# Side-chain changes in a nanobody against a plant glutathione S-transferase

A glycine on a helix near the C-terminus marks this site on the target, a glutathione S-transferase from a flowering plant (Mesangiospermae). Having no side chain, it leaves an open patch among hydrophobic and charged neighbours.

Target sequence: MATSDLKLLGTWACPYVNRAELALKVKSIEYEFIEDIPYQKSELLLKYNPVHKKIPVLIHGDRPVCESLIIVQYIDDAWATGPSILPSDPYDRALSRFWVAYIDDKWFPTMKQLETASGDEERATVVGKVLEGFALLEEAFVKCSKGKAFFGGDNVGYLDIALGCFLGWVKVAEIIGGGKLLDESKFPGLAGWAERFLSHDVAKDILPDAMKILEFFGKVQAARAAAAATTAAE

Starting nanobody (VHH): EVQLVESGGRLVRTGGSLRLSCAASGSDQHQFVRGWFRQAPGKEREVVALIAGGDYDVWHADFVKGRFTISRDNAKNTVYLQMNSLKPEDTAVYYCAAININIVWRYWGQGTQVTVSS

Backbone model:
Amino acid sequence: MATSDLKLLGTWACPYVNRAELALKVKSIEYEFIEDIPYQKSELLLKYNPVHKKIPVLIHGDRPVCESLIIVQYIDDAWATGPSILPSDPYDRALSRFWVAYIDDKWFPTMKQLETASGDEERATVVGKVLEGFALLEEAFVKCSKGKAFFGGDNVGYLDIALGCFLGWVKVAEIIGGGKLLDESKFPGLAGWAERFLSHDVAKDILPDAMKILEFFGKVQAARAAAAATTAAE
Amino acid sequence: EVQLVESGGRLVRTGGSLRLSCAASGSDQHQFVRGWFRQAPGKEREVVALIAGGDYDVWHADFVKGRFTISRDNAKNTVYLQMNSLKPEDTAVYYCAAININIVWRYWGQGTQVTVSS
Repeated sequence: MATSDLKLLGTWACPYVNRAELALKVKSIEYEFIEDIPYQKSELLLKYNPVHKKIPVLIHGDRPVCESLIIVQYIDDAWATGPSILPSDPYDRALSRFWVAYIDDKWFPTMKQLETASGDEERATVVGKVLEGFALLEEAFVKCSKGKAFFGGDNVGYLDIALGCFLGWVKVAEIIGGGKLLDESKFPGLAGWAERFLSHDVAKDILPDAMKILEFFGKVQAARAAAAATTAAE
Repeated sequence: EVQLVESGGRLVRTGGSLRLSCAASGSDQHQFVRGWFRQAPGKEREVVALIAGGDYDVWHADFVKGRFTISRDNAKNTVYLQMNSLKPEDTAVYYCAAININIVWRYWGQGTQVTVSS
């Protein structure tokens, strides 16, 4: 569906940008994707998000909407006649928001600690905390899905988008660490969900797989190393 | 600390073949994701091929599929890039790199020059 001037400022490998992309896809909304360069603050970014200076930024008729989950909710509100993203039931909405807050405030920060853990003992402790988080999310899936394919029931919803955009990063952590985190034998509901979500038409052409993520960081890190060498020579 | 040393870069004719080697020293982590990158004059460094640790999952960039093959020999702690059907566009300095648990391409070699003449 062609709509008014709509632009998404982001980076294709960023899971928070992916959340906005999936929300737009759920609503079948056409938009222009504007690639932002990682670790640089473009003039456009500073113009439309001077407060946080972060992507994603949705630009709707020259009006910015910032923060990934705010963008997802804005899309759901602004295109209300399409498929719904948030549940209509007030309790189900509150529960979805609760789990999304847990994901962003606790679970993903714990996942990121794998990046800075030093030594086998600290890594094992962090892995244990990640697995505790998956156990909680397994219970959340059983309760929120109500026996259906997704957290949102029959359809991809708010909690699916919020969590599912990190699945490539979970796989990266498994590859580098040499072991499973989202283990089907321990978390059968969540693992089954992850497979269904990644293959869904909403997600399959948007979400990068682990090797594309690793390639992206290789390119970015090589470019930063070259720039640092030039600066050091000055 | 890990050191990476590339070797095997040289001048070859179009259509020729070449094998690059990347020996790692000081490493006791065979689960590193290893990769080959290249940088042509005036261009950004780009990934050519990746090889994961445990199950030898490999990825090759589209511009080299069918021509280049990454492999590893864990006994020698060495990663290889077999380069066939070489083109002048493949002329570049080839770097090997490794990433550890911290999801950062932390270790880089010094590079080995590959030059493909017409």

Numbering runs sequentially along each chain and follows no antibody scheme. The glycine is target G218, initially covered by binder F37 and W105. Structures and outcomes alike are computed: a prediction model ranks each variant, and nothing is assayed. Each variant is built on and compared with the best design so far, called the reference.

## N102I

Binder N102, in CDR3, lies against target E115 and hydrogen-bonds to its backbone. With isoleucine here, the variant ranks lower than the reference. No reliable pose emerges, but a likely cost is the hydrogen bond, which an isoleucine side chain cannot form.

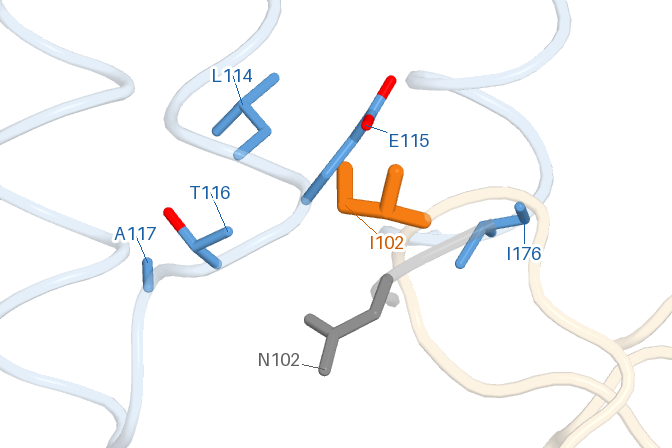
N102I is overlaid on the earlier pose near target E115 and T116, with the old side chain gray, the new one orange and target residues blue. In every panel, a dashed line is a polar contact in that particular model; the text goes by what most predictions agree on, which may be fewer bonds.

## I99N, N100S and W105P

In CDR3, I99 grazes target I176 and L214, and N100 grazes I176. Binder W105 covers target F217, G218 and Q221, hydrogen-bonding to the L214 backbone and, through its own backbone, to Q221. The variant scores below the reference and cannot be placed with confidence. Proline lacks both an aromatic ring and a backbone NH, making it a plausible cause, though the changes are not separated.

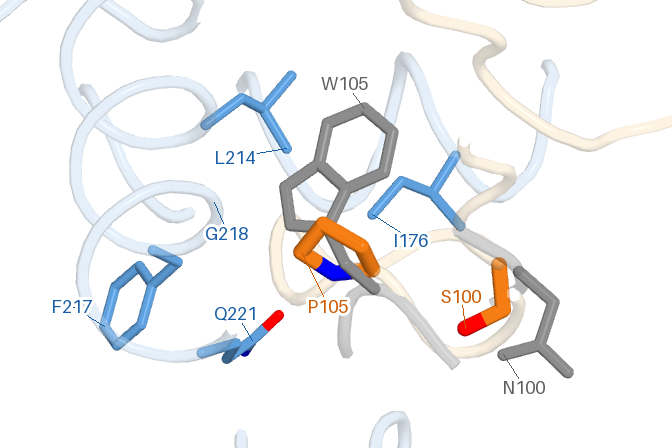
W105P and N100S are overlaid on the earlier pose beside target I176, F217, G218 and Q221.

## A52R, N102H, I103R and V104Y

Binder A52 in CDR2 just reaches target I175. In CDR3, N102 bonds to the target's E115 backbone, I103 rests on E115, V172 and I176, and V104 brushes Q221. This combination is expected to be a weaker binder. Its pose is uncertain, so contacts cannot explain the result.

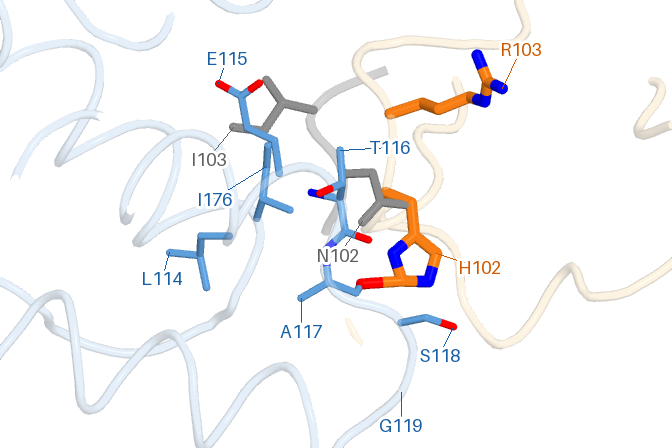
N102H and I103R appear with target E115, T116, A117 and I176.

## W105I

This change replaces only the binder tryptophan lying across target F217, G218 and Q221. The variant ranks lower, with no dependable pose. A short, branched side chain probably cannot cover the glycine patch as a flat ring does.

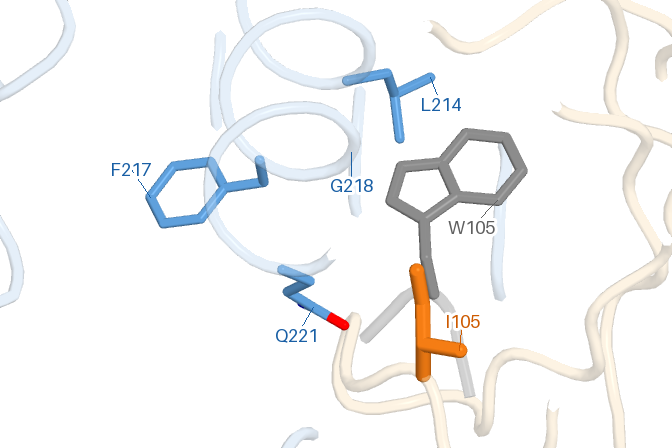
W105I is shown with target L214, F217, G218 and Q221.

## L50K, I99L, I103L and V104Y

Binder L50 in CDR2 sits against target L214, and I103 meets target E115, V172 and I176. Binder I99 lightly touches I176 and L214, as V104 does Q221. The result scores below the reference, which is still the starting design. Its placement is unresolved; putting lysine against hydrophobic L214 is one possible penalty.

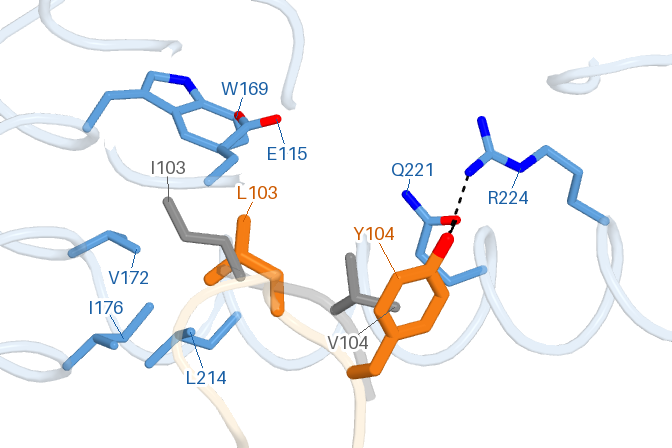
I103L and V104Y are drawn with target E115, V172, I176 and Q221.

## W59R, I101E and I103K

Binder W59 in CDR2 contacts target M211, I101 contacts R123 and I176, and I103 contacts E115, V172 and I176. With all three charged, the variant ranks higher and becomes the reference.

R59 lies along target M211, K212 and E215, forming a salt bridge with E215 despite the nearby positive charge of K212. K103 keeps the isoleucine's contacts, adds target F217 and forms a salt bridge with E115, while E101 rests on I176. Binder V33 also gains contact with target L214, and L50 with E215. Arginine and lysine probably suit these spots because their long stems cover hydrophobic surface while their tips reach glutamates, although no single change can be credited.

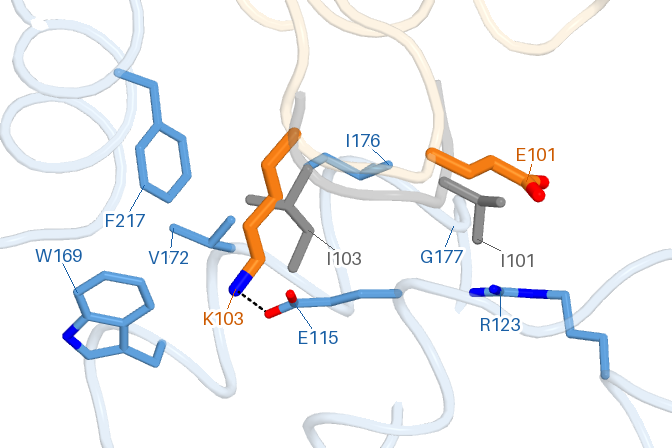
I103K and I101E appear among target E115, R123, V172, I176 and F217.

## F32L, L50V and W105L

Binder F32 in CDR1 touches target G178, L50 touches L214 and E215, and W105 covers F217 and G218. The variant scores far below the new reference and yields no trustworthy pose. All three side chains shrink, so lost packing is a reasonable inference, consistent with W105I.

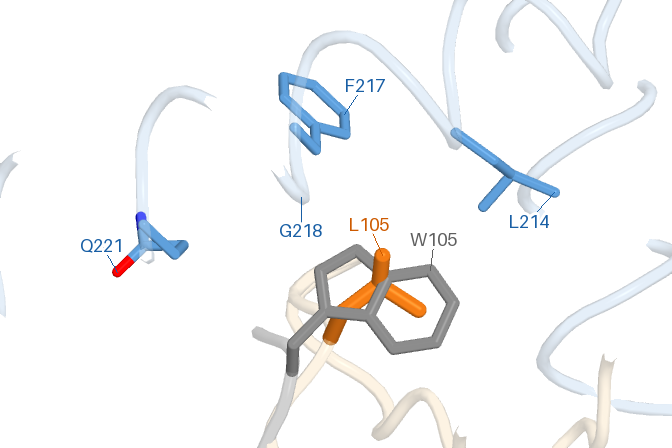
W105L is shown beside target L214, F217, G218 and Q221.

## F32M, V33F and V104S

Binder F32 meets target G178, V33 meets L214, and V104 skims Q221. A much weaker binder is expected from these changes. Phenylalanine may be too bulky for position 33, but without a settled pose this remains conjecture.

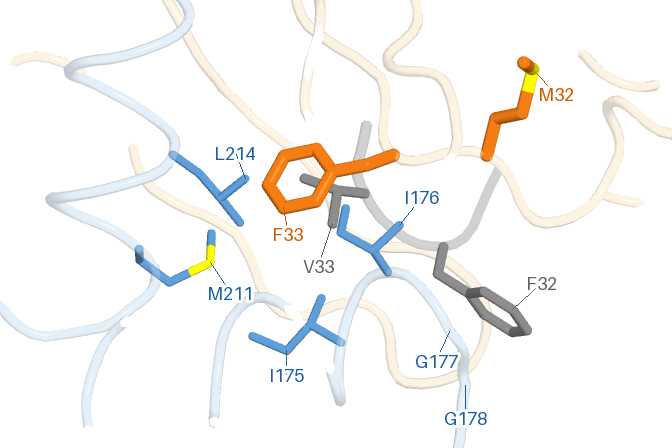
V33F and F32M are drawn with target I175, I176, G178 and L214.

## R59Y

Binder R59 spans target M211, K212 and E215 and pairs with the charge of E215. The tyrosine variant ranks lower.

The pose shifts, with Y59 hydrogen-bonding to target K171 and contacting K171, I175 and M211. Binder V33 trades target L214 for I175, L50 loses E215, and binder E44 gains a salt bridge with target K219. These new interactions apparently do not make up for those lost at E215.

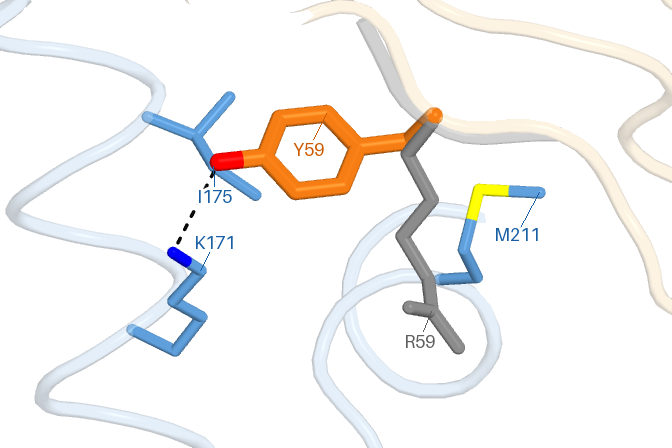
R59Y is shown near target K171, I175 and M211, with the old binder overlaid on the new pose.

## R59W and I99M

These changes replace binder R59, the partner of target E215, and I99, which now rests on target I176. The variant falls far below the reference in rank and has no reliable pose. Tryptophan cannot form the salt bridge, which may contribute, but the effect of methionine is not isolated.

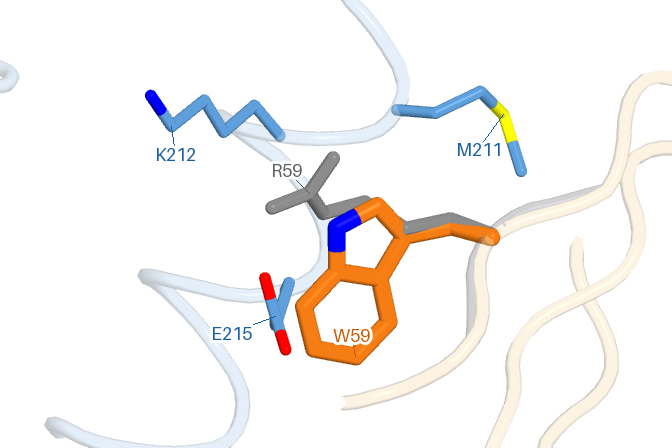
R59W is overlaid on the earlier pose beside target M211, K212 and E215.

## F32K

Binder F32 lies against G178, in a target loop. With lysine, the variant scores above the reference, and the change is carried forward. K32 keeps the G178 contact and adds target I176. No salt bridge appears, so the benefit may come from a flexible chain fitting this edge better than a rigid ring.

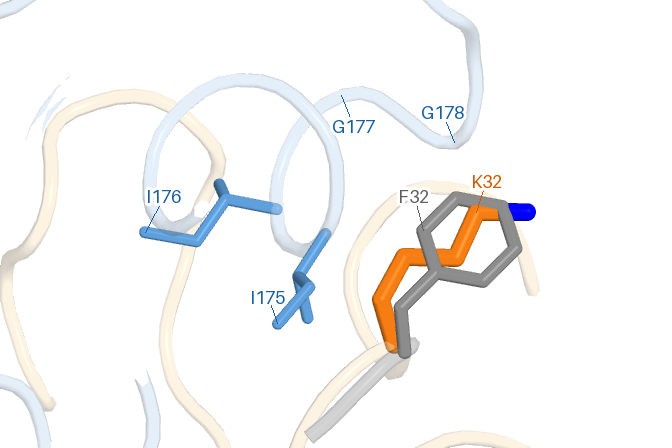
F32K appears with target I175, I176, G177 and G178.

## D57E, E101R, V104D and W105F

Binder D57 in CDR2 grazes target M211, E101 now contacts R123, V104 brushes Q221, and W105 covers F217 and G218. This variant is expected to be a stronger binder, and all four changes are kept.

E57 makes fuller contact with M211, and R101 forms a salt bridge with target D120 while lying against the like-charged R123. D104 stays marginal. F105 preserves the packing and the backbone hydrogen bond to Q221, suggesting that an aromatic ring matters more here than tryptophan itself. The added contacts could explain the gain, but their shares are unknown.

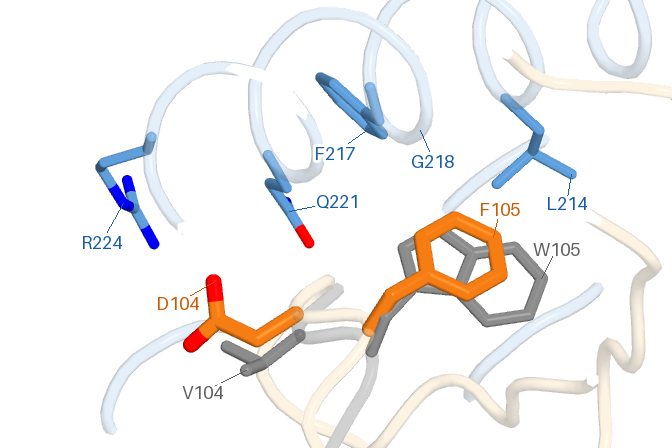
W105F and V104D are shown with target F217, G218, Q221 and R224.

## Q29I, R59N, N102Y and D104Q

Binder Q29 in CDR1 and D104 only skim target I176 and Q221, respectively. R59 pairs with target E215, and N102 bonds to the E115 backbone. Together the changes rank lower.

I29 has no stable contact and Q104 remains peripheral. N59 keeps M211 but replaces the E215 salt bridge with a hydrogen bond. Y102 contacts target E115 and T116 and bonds to the A117 backbone instead. Binder K32 loses I176, and K103 loses a backbone hydrogen bond to Q221. Earlier single changes make positions 59 and 102 the likeliest sources of the decline.

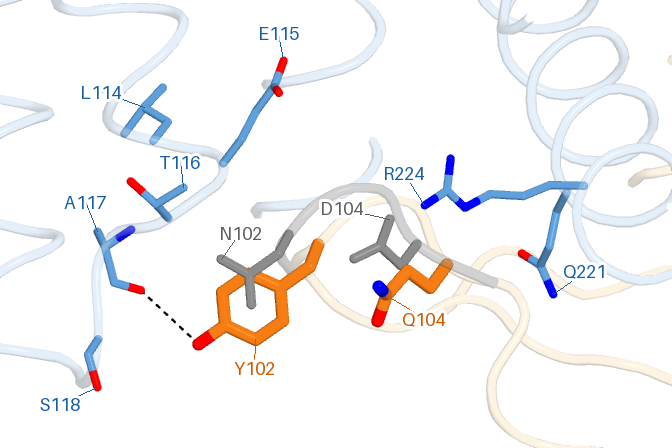
N102Y and D104Q are drawn with target E115, T116, A117 and Q221.

## G53S and I99M

Binder G53 in CDR2 has no persistent target contact, while I99 touches target I176. The variant scores above the reference and replaces it.

S53 likewise makes no lasting contact, but M99 reaches both I176 and L214, plausibly filling hydrophobic space between them. An indirect effect of serine cannot be excluded. I99M also occurs in the much lower-ranked variant with R59W, so any benefit seems conditional on, or outweighed by, the residue at position 59.

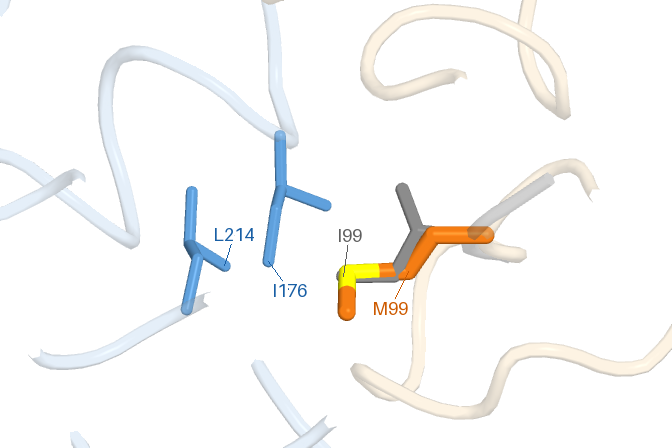
I99M is shown with target I176 and L214.

## R59L

Binder R59 still contacts target M211, K212 and E215, with its salt bridge intact. Leucine gives a variant expected to bind more weakly. L59 touches the same residues but carries no charge, which points to the salt bridge as arginine's main advantage.

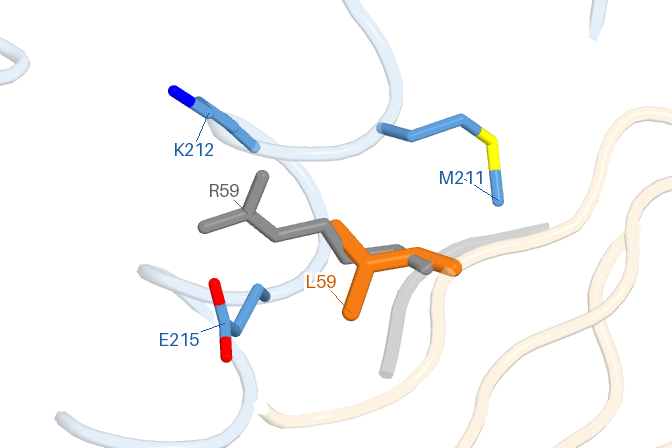
R59L appears beside target M211, K212 and E215.

## The resulting design and the target's preferences

The best design is the G53S and I99M variant, which ranks far higher than the start. Relative to the start, it carries F32K, G53S, D57E, W59R, I99M, I101R, I103K, V104D and W105F, and its interface is predicted with confidence.

Final sequence: EVQLVESGGRLVRTGGSLRLSCAASGSDQHQKVRGWFRQAPGKEREVVALIASGDYEVRHADFVKGRFTISRDNAKNTVYLQMNSLKPEDTAVYYCAAMNRNKDFRYWGQGTQVTVSS

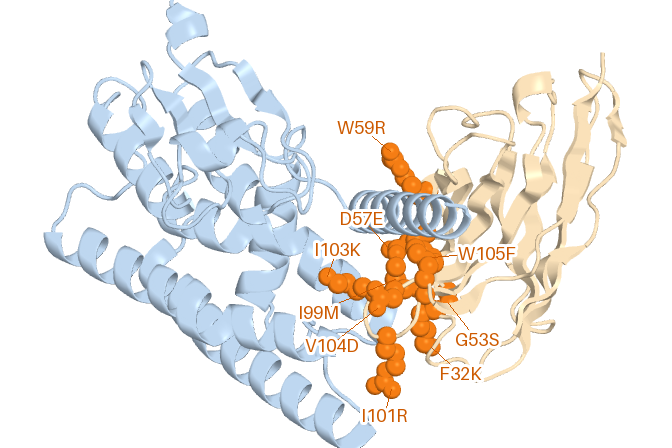
The whole final complex is shown with the target pale blue, the binder pale orange and side chains that differ from the start as orange spheres.

The predictions favor a hydrophobic centre bordered by long, positively charged side chains. At the centre, an aromatic residue at binder position 105 joins F37 over target G218, while binder V33, L50 and M99 cover L214, with M99 also reaching I176. At the border, binder R59 pairs with target E215, K103 with E115, and R101 with D120; only the first pairing is tested by single changes. Lysine is preferred over phenylalanine at position 32, beside target I176 and G178, and asparagine suits position 102, where it bonds to the E115 backbone.

The predictions disfavor uncharged residues at binder position 59, isoleucine at 102 and nonaromatic residues at 105. Evidence from combined changes also cautions, less firmly, against enlarging V33 and against shortening or charging L50.